# Reshaping a minibinder against a DjlA domain protein

The target is a co-chaperone DjlA N-terminal domain-containing protein from a Rhodospirillaceae bacterium.

Target: MAGFFDVLISHSNKNKSRAEQFSVLKATMAGAALISMADNDLKRGERYATQKLIQKVTGSKLYREDDGMGLFEDYIKKLQNDRTTATTEILNDIAAVKDSPEDATMVIVLCKTISSADRDICPEELTCLDQICTLLELDCAAIKAIKVPDF

Starting binder, 67 residues: SYPPNVNAIQLFLLLLAIAIQADKVREAMKNGDSKKKIRKAKKKLKRFIEEAIETIKKLEEEEEAAQ

The target's site combines hydrophobic helix residues (F4, L8, V57, V109), a charged K56, and a loop carrying P149, D150 and F151. The binder meets it mainly through helix 1, flanked by its opening loop and helix 2.

All structures and outcomes here are computed predictions, untested by experiment. Each mutant changes binder positions in the template, the best design so far.

## Mutant 1

In helix 1, F12 touches target F4, L8 and M106, and L16 touches target F4, V57 and F151. What follows from F to A at position 12 and L to Y at position 16?

Prediction: The mutant is a poorer predicted binder. A12 only grazes F4, Y16 trades V57 for G3, and binder D23 loses its salt bridge to target K56. Reduced hydrophobic packing probably contributes.

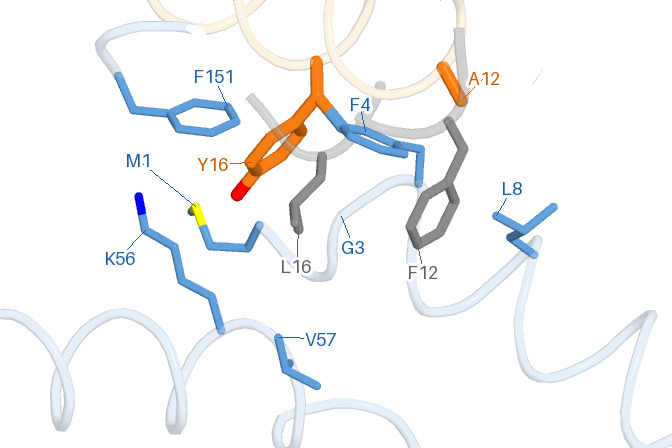
F to A at position 12 and L to Y at 16 (old gray, new orange), near target F4, L8 and V57 (blue). Dashes in these pictures mark polar contacts in a single prediction; the text counts only contacts that most of the models share.

## Mutant 2

Binder I20 (helix 1) meets target K56 and F151; binder F48 (helix 2) meets target P149. What do I to F at position 20 and F to H at position 48 do?

Prediction: Predicted affinity rises, and this becomes the template. F20 additionally reaches target K52 and L53, while H48 and binder K44 gain hydrogen bonds to the target backbone at D150 and F151, respectively. Broader packing and polar pairing may both help.

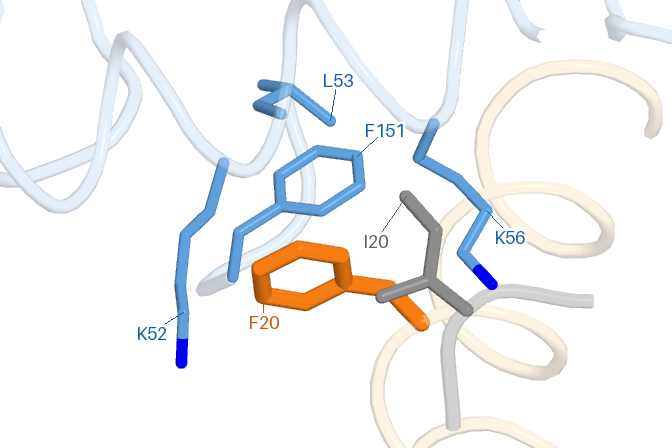
I to F at position 20, beside target K52, L53, K56 and F151.

## Mutant 3

Binder loop residue P4 touches target A142, and F20 touches target K52, L53, K56 and F151. How do P to I at position 4 and F to M at position 20 fare?

Prediction: The mutant is predicted to bind far better, and both changes carry forward. I4 contacts target T105, A142 and I143, while M20 keeps the same partners. The added loop packing is a plausible cause, though not isolated.

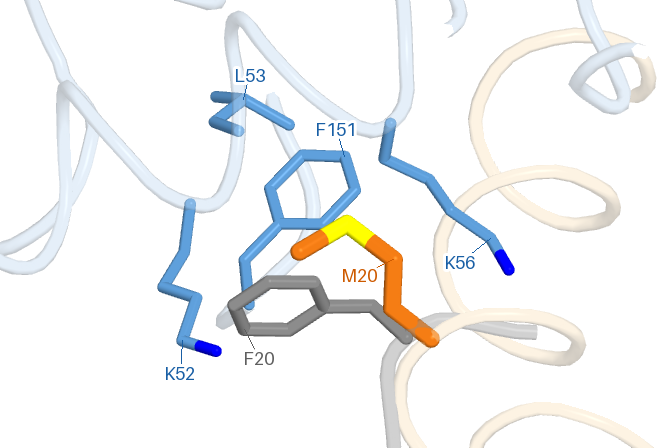
F to M at position 20, beside target K52, L53, K56 and F151.

## Mutant 4

Along helix 1, L14 touches target P149, A19 grazes target K56, and M20 lies against the K56 patch. What about L to Y at position 14, A to S at position 19 and M to F at position 20?

Prediction: Together they are predicted to be beneficial, giving a new template. Y14 and F20 retain their predecessors' partners. S19 adds a hydrogen bond to K56, which may explain the gain.

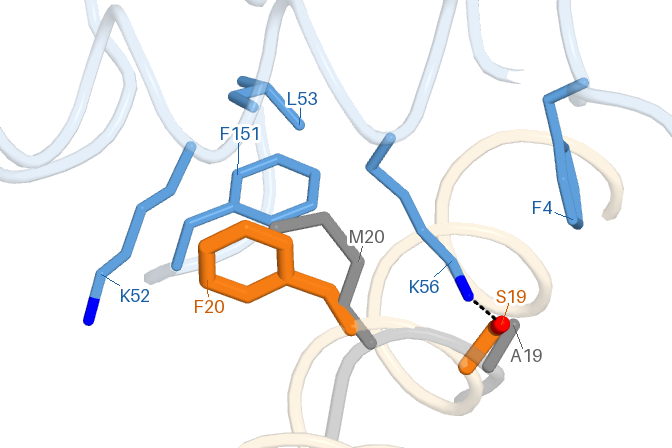
A to S at position 19 and M to F at 20, near target K56 and F151.

## Mutant 5

Binder loop residue Y2 rests on target P101 and E102; F20 spans target K52, L53, K56 and F151. What follows from Y to P at position 2 and F to V at position 20?

Prediction: Predicted affinity falls, so mutant 4 remains the template. P2 loses E102, and V20 loses K52 and L53. Both seem too short to cover their patches.

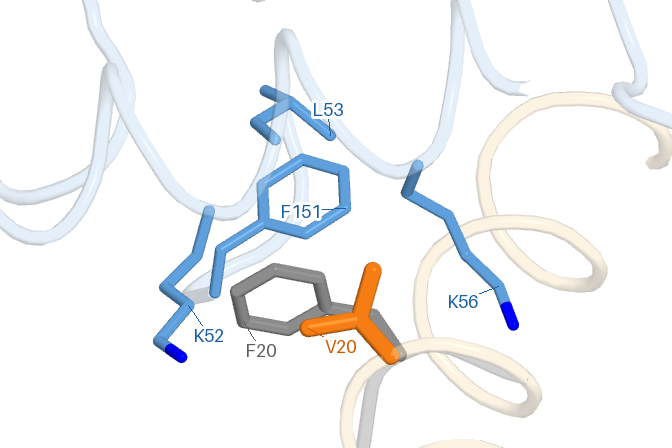
F to V at position 20, near target K52, L53 and K56.

## Mutant 6

Binder L13 (helix 1) touches target V109 and P149; R47 (helix 2) forms a salt bridge with target D150. How do L to P at position 13 and R to Y at position 47 fare?

Prediction: Binding is far less likely, by the model. P13 keeps those partners, but Y47 loses the bridge and binder I4 leaves target A142 and I143. Proline, lacking a backbone NH, may also strain the helix.

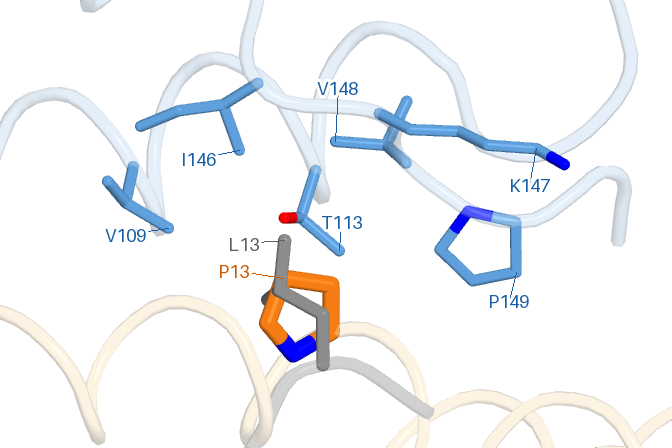
L to P at position 13, near target V109, T113 and P149.

## Mutant 7

Binder L16 contacts target F4, V57 and F151, and H48 hydrogen-bonds to target D150's backbone. What do L to I at position 16 and H to L at position 48 do?

Prediction: They are predicted to be strongly deleterious. I16 loses V57, L48 only brushes target P149, and binder R47's salt bridge disappears. Leucine's side chain cannot hydrogen-bond, which probably loosens this polar cluster.

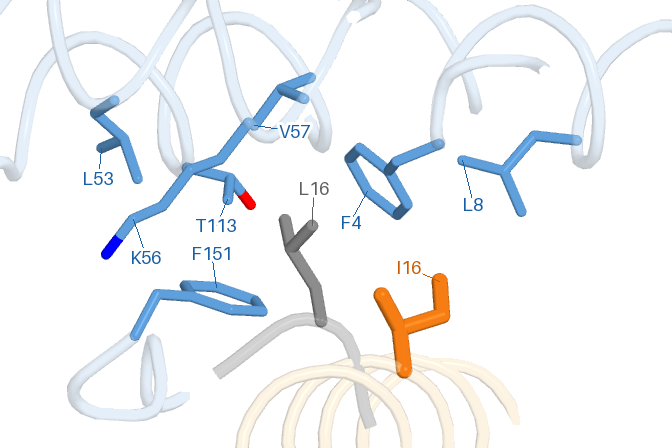
L to I at position 16, near target F4, V57 and F151.

## Mutant 8

Binder Y2 lies on target P101 and E102, while H48 engages target D150. What happens with Y to K at position 2 and H to R at position 48?

Prediction: Predicted affinity falls sharply. K2 finds no stable partner. R48 keeps the backbone hydrogen bond, but binder K44 and R47 lose contacts, perhaps because another positive charge crowds them.

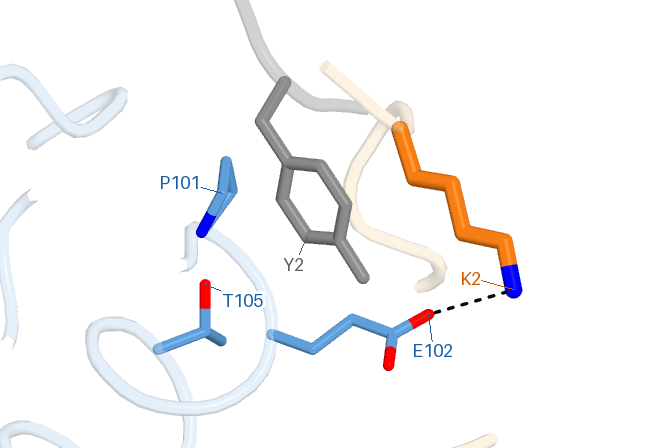
Y to K at position 2, near target P101 and E102.

## Mutant 9

Binder F12 touches target L8, and L16 touches target F4, V57 and F151. What about F to Q at position 12 and L to K at position 16?

Prediction: This is a far poorer predicted binder. Q12 merely grazes target M106, K16 retains only F4, and binder S19 loses its hydrogen bond. Polar side chains apparently suit this hydrophobic surface badly.

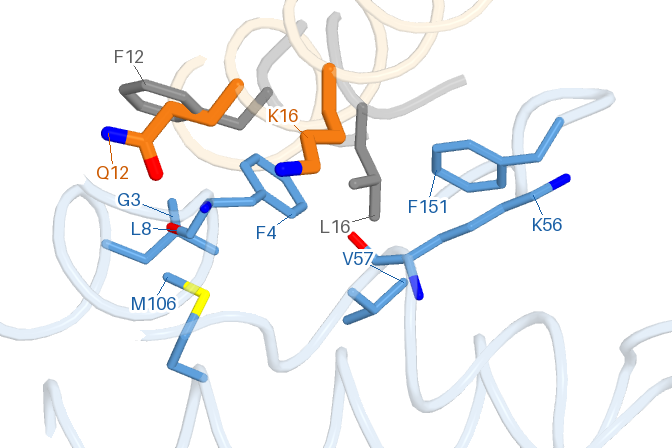
F to Q at position 12 and L to K at 16, near target F4, L8 and V57.

## Mutant 10

Binder I4 meets target T105, A142 and I143; in helix 1, L13 meets target V109 and P149, and L15 target F4. What follows from I to Y at position 4 and L to M at positions 13 and 15?

Prediction: The mutant is predicted to bind much worse. Y4 shifts to target E102 and M15 scarcely reaches F4, although M13 adds target T113. Lost packing probably outweighs that addition.

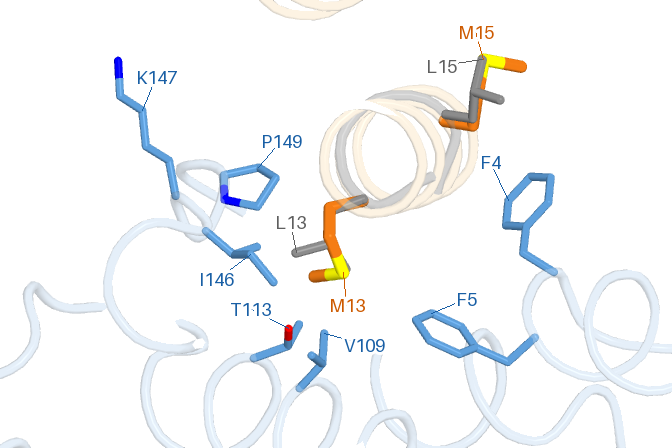
L to M at positions 13 and 15, near target F4, V109 and T113.

## Mutant 11

Binder Y2 covers target P101 and E102, and L15 touches target F4. How do Y to T at position 2 and L to W at position 15 fare?

Prediction: By the model, binding becomes much less likely. T2 only skims its partners and W15 makes no lasting contact. Threonine may be too small, and tryptophan too bulky.

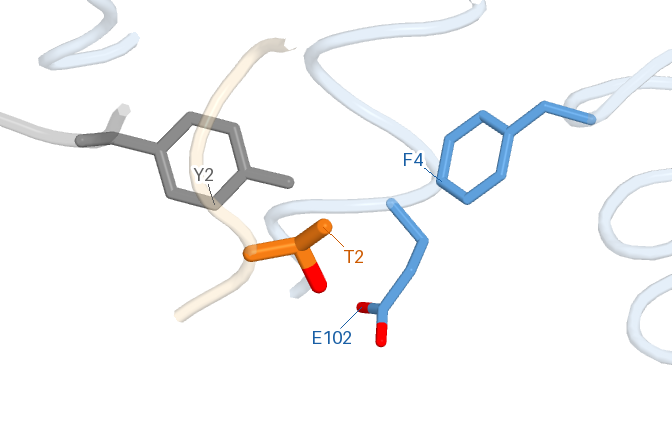
Y to T at position 2, near target F4 and E102, with the old binder overlaid on the new pose.

## Mutant 12

Binder I4 contacts target T105, A142 and I143; L16 contacts target F4, V57 and F151. What do I to L at position 4 and L to I at position 16 do?

Prediction: Predicted affinity drops steeply. L4 keeps only T105; I16 retains its partners, but binder F20 loses target K56. These side chains are isomers, so branching seems to matter.

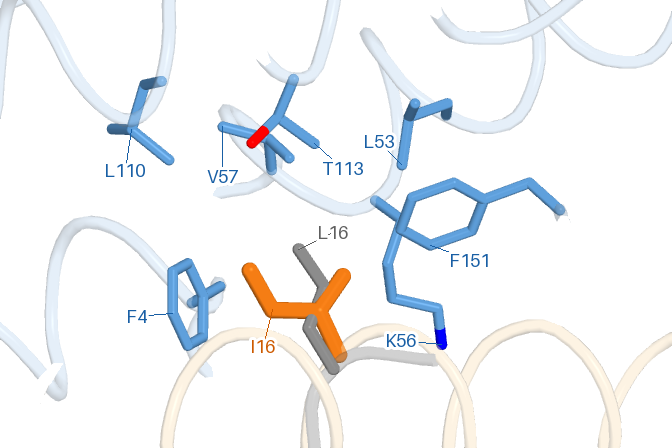
L to I at position 16, near target F4, V57 and F151.

## Mutant 13

Binder I9 (helix 1) touches target V109 and I146, while binder E64 (helix 2) has no regular partner. What about I to N at position 9 and E to A at position 64?

Prediction: The pair is predicted to be neutral and is not kept. N9 retains only I146, A64 stays unengaged, and binder I4 gains target L138, possibly compensating.

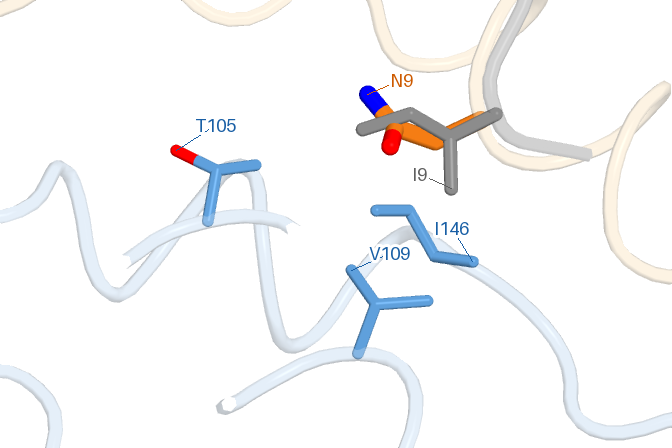
I to N at position 9, near target V109 and I146.

## Mutant 14

Binder Y14, F20 and R47 engage target P149, the K56 patch and D150, respectively. What follows from Y to T at position 14, F to Y at position 20 and R to S at position 47?

Prediction: The mutant is predicted to bind worse. Y20 keeps its partners, but T14 hardly reaches P149 and S47 loses the salt bridge. Binder K24 and K44 also lose hydrogen bonds, suggesting a looser hold on the target loop.

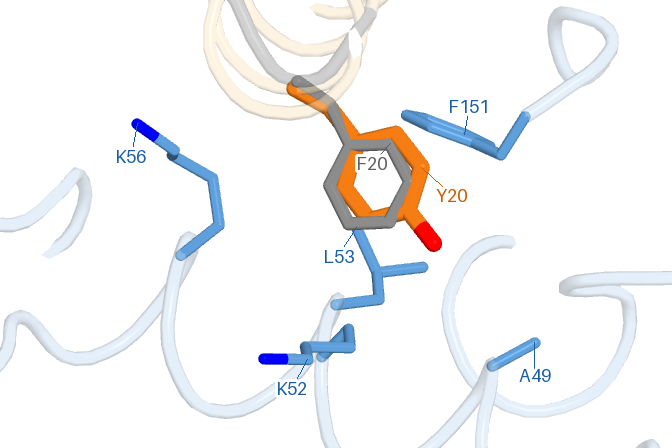
F to Y at position 20, near target K52, L53, K56 and F151.

## Mutant 15

From helix 1, S19 hydrogen-bonds to target K56 and D23 forms a salt bridge with it. How do S to L at position 19 and D to H at position 23 fare?

Prediction: The changes are predicted to be highly deleterious. Neither new residue holds a contact, and binder L16 and F20 lose some packing. K56 probably needs oxygen-bearing partners here.

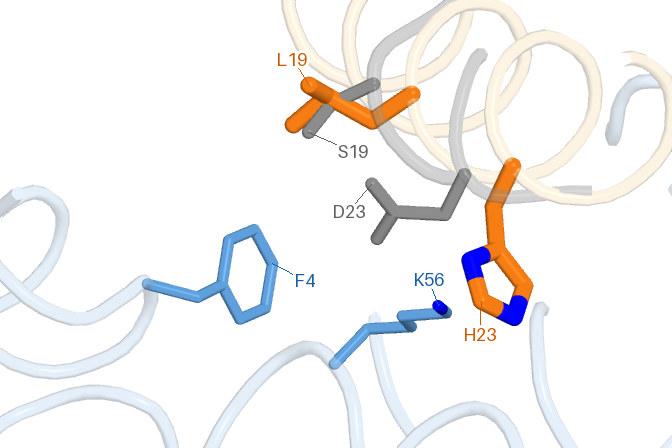
S to L at position 19 and D to H at 23, near target F4 and K56.

## Mutant 16

Binder Y2 touches target P101 and E102; Q10 (helix 1) hydrogen-bonds to target K147's backbone. What happens with Y to F at position 2 and Q to D at position 10?

Prediction: Predicted affinity falls. Both positions keep their contacts, leaving the cause unclear, though binder K58 now approaches target K147 and may repel it.

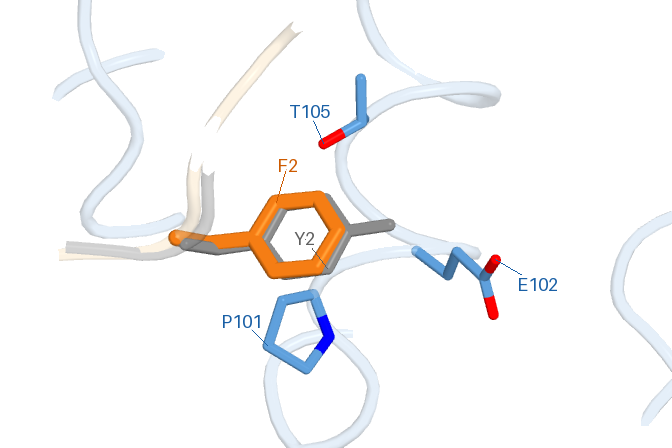
Y to F at position 2, near target P101 and E102.

## What the predictions favor

The best design is mutant 4, a far better predicted binder than the start, with a confidently modelled interface. It carries I4, Y14, S19, F20 and H48.

Final binder: SYPINVNAIQLFLYLLAISFQADKVREAMKNGDSKKKIRKAKKKLKRHIEEAIETIKKLEEEEEAAQ

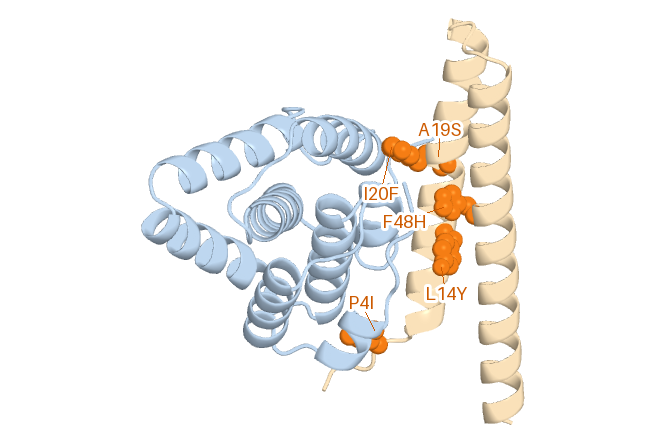
The final complex, with the target pale blue, the binder pale orange and changed side chains as orange spheres.

Because changes come in groups, single-position preferences are inferences. The predictions favor a hydrophobic face on binder helix 1: F12, L15 and L16 around target F4, L8 and V57, L13 against target V109 and P149, and phenylalanine or methionine at position 20. In the binder's loop, they favor Y2 and beta-branched I4.

Around that core, they favor polar partners: binder S19 and D23 for target K56, and binder K44, R47 and H48 for target D150 and its backbone. Position 9 appears tolerant. They disfavor proline at position 13, small or polar replacements at 12 and 16, and changes that strip target K56 or D150 of partners.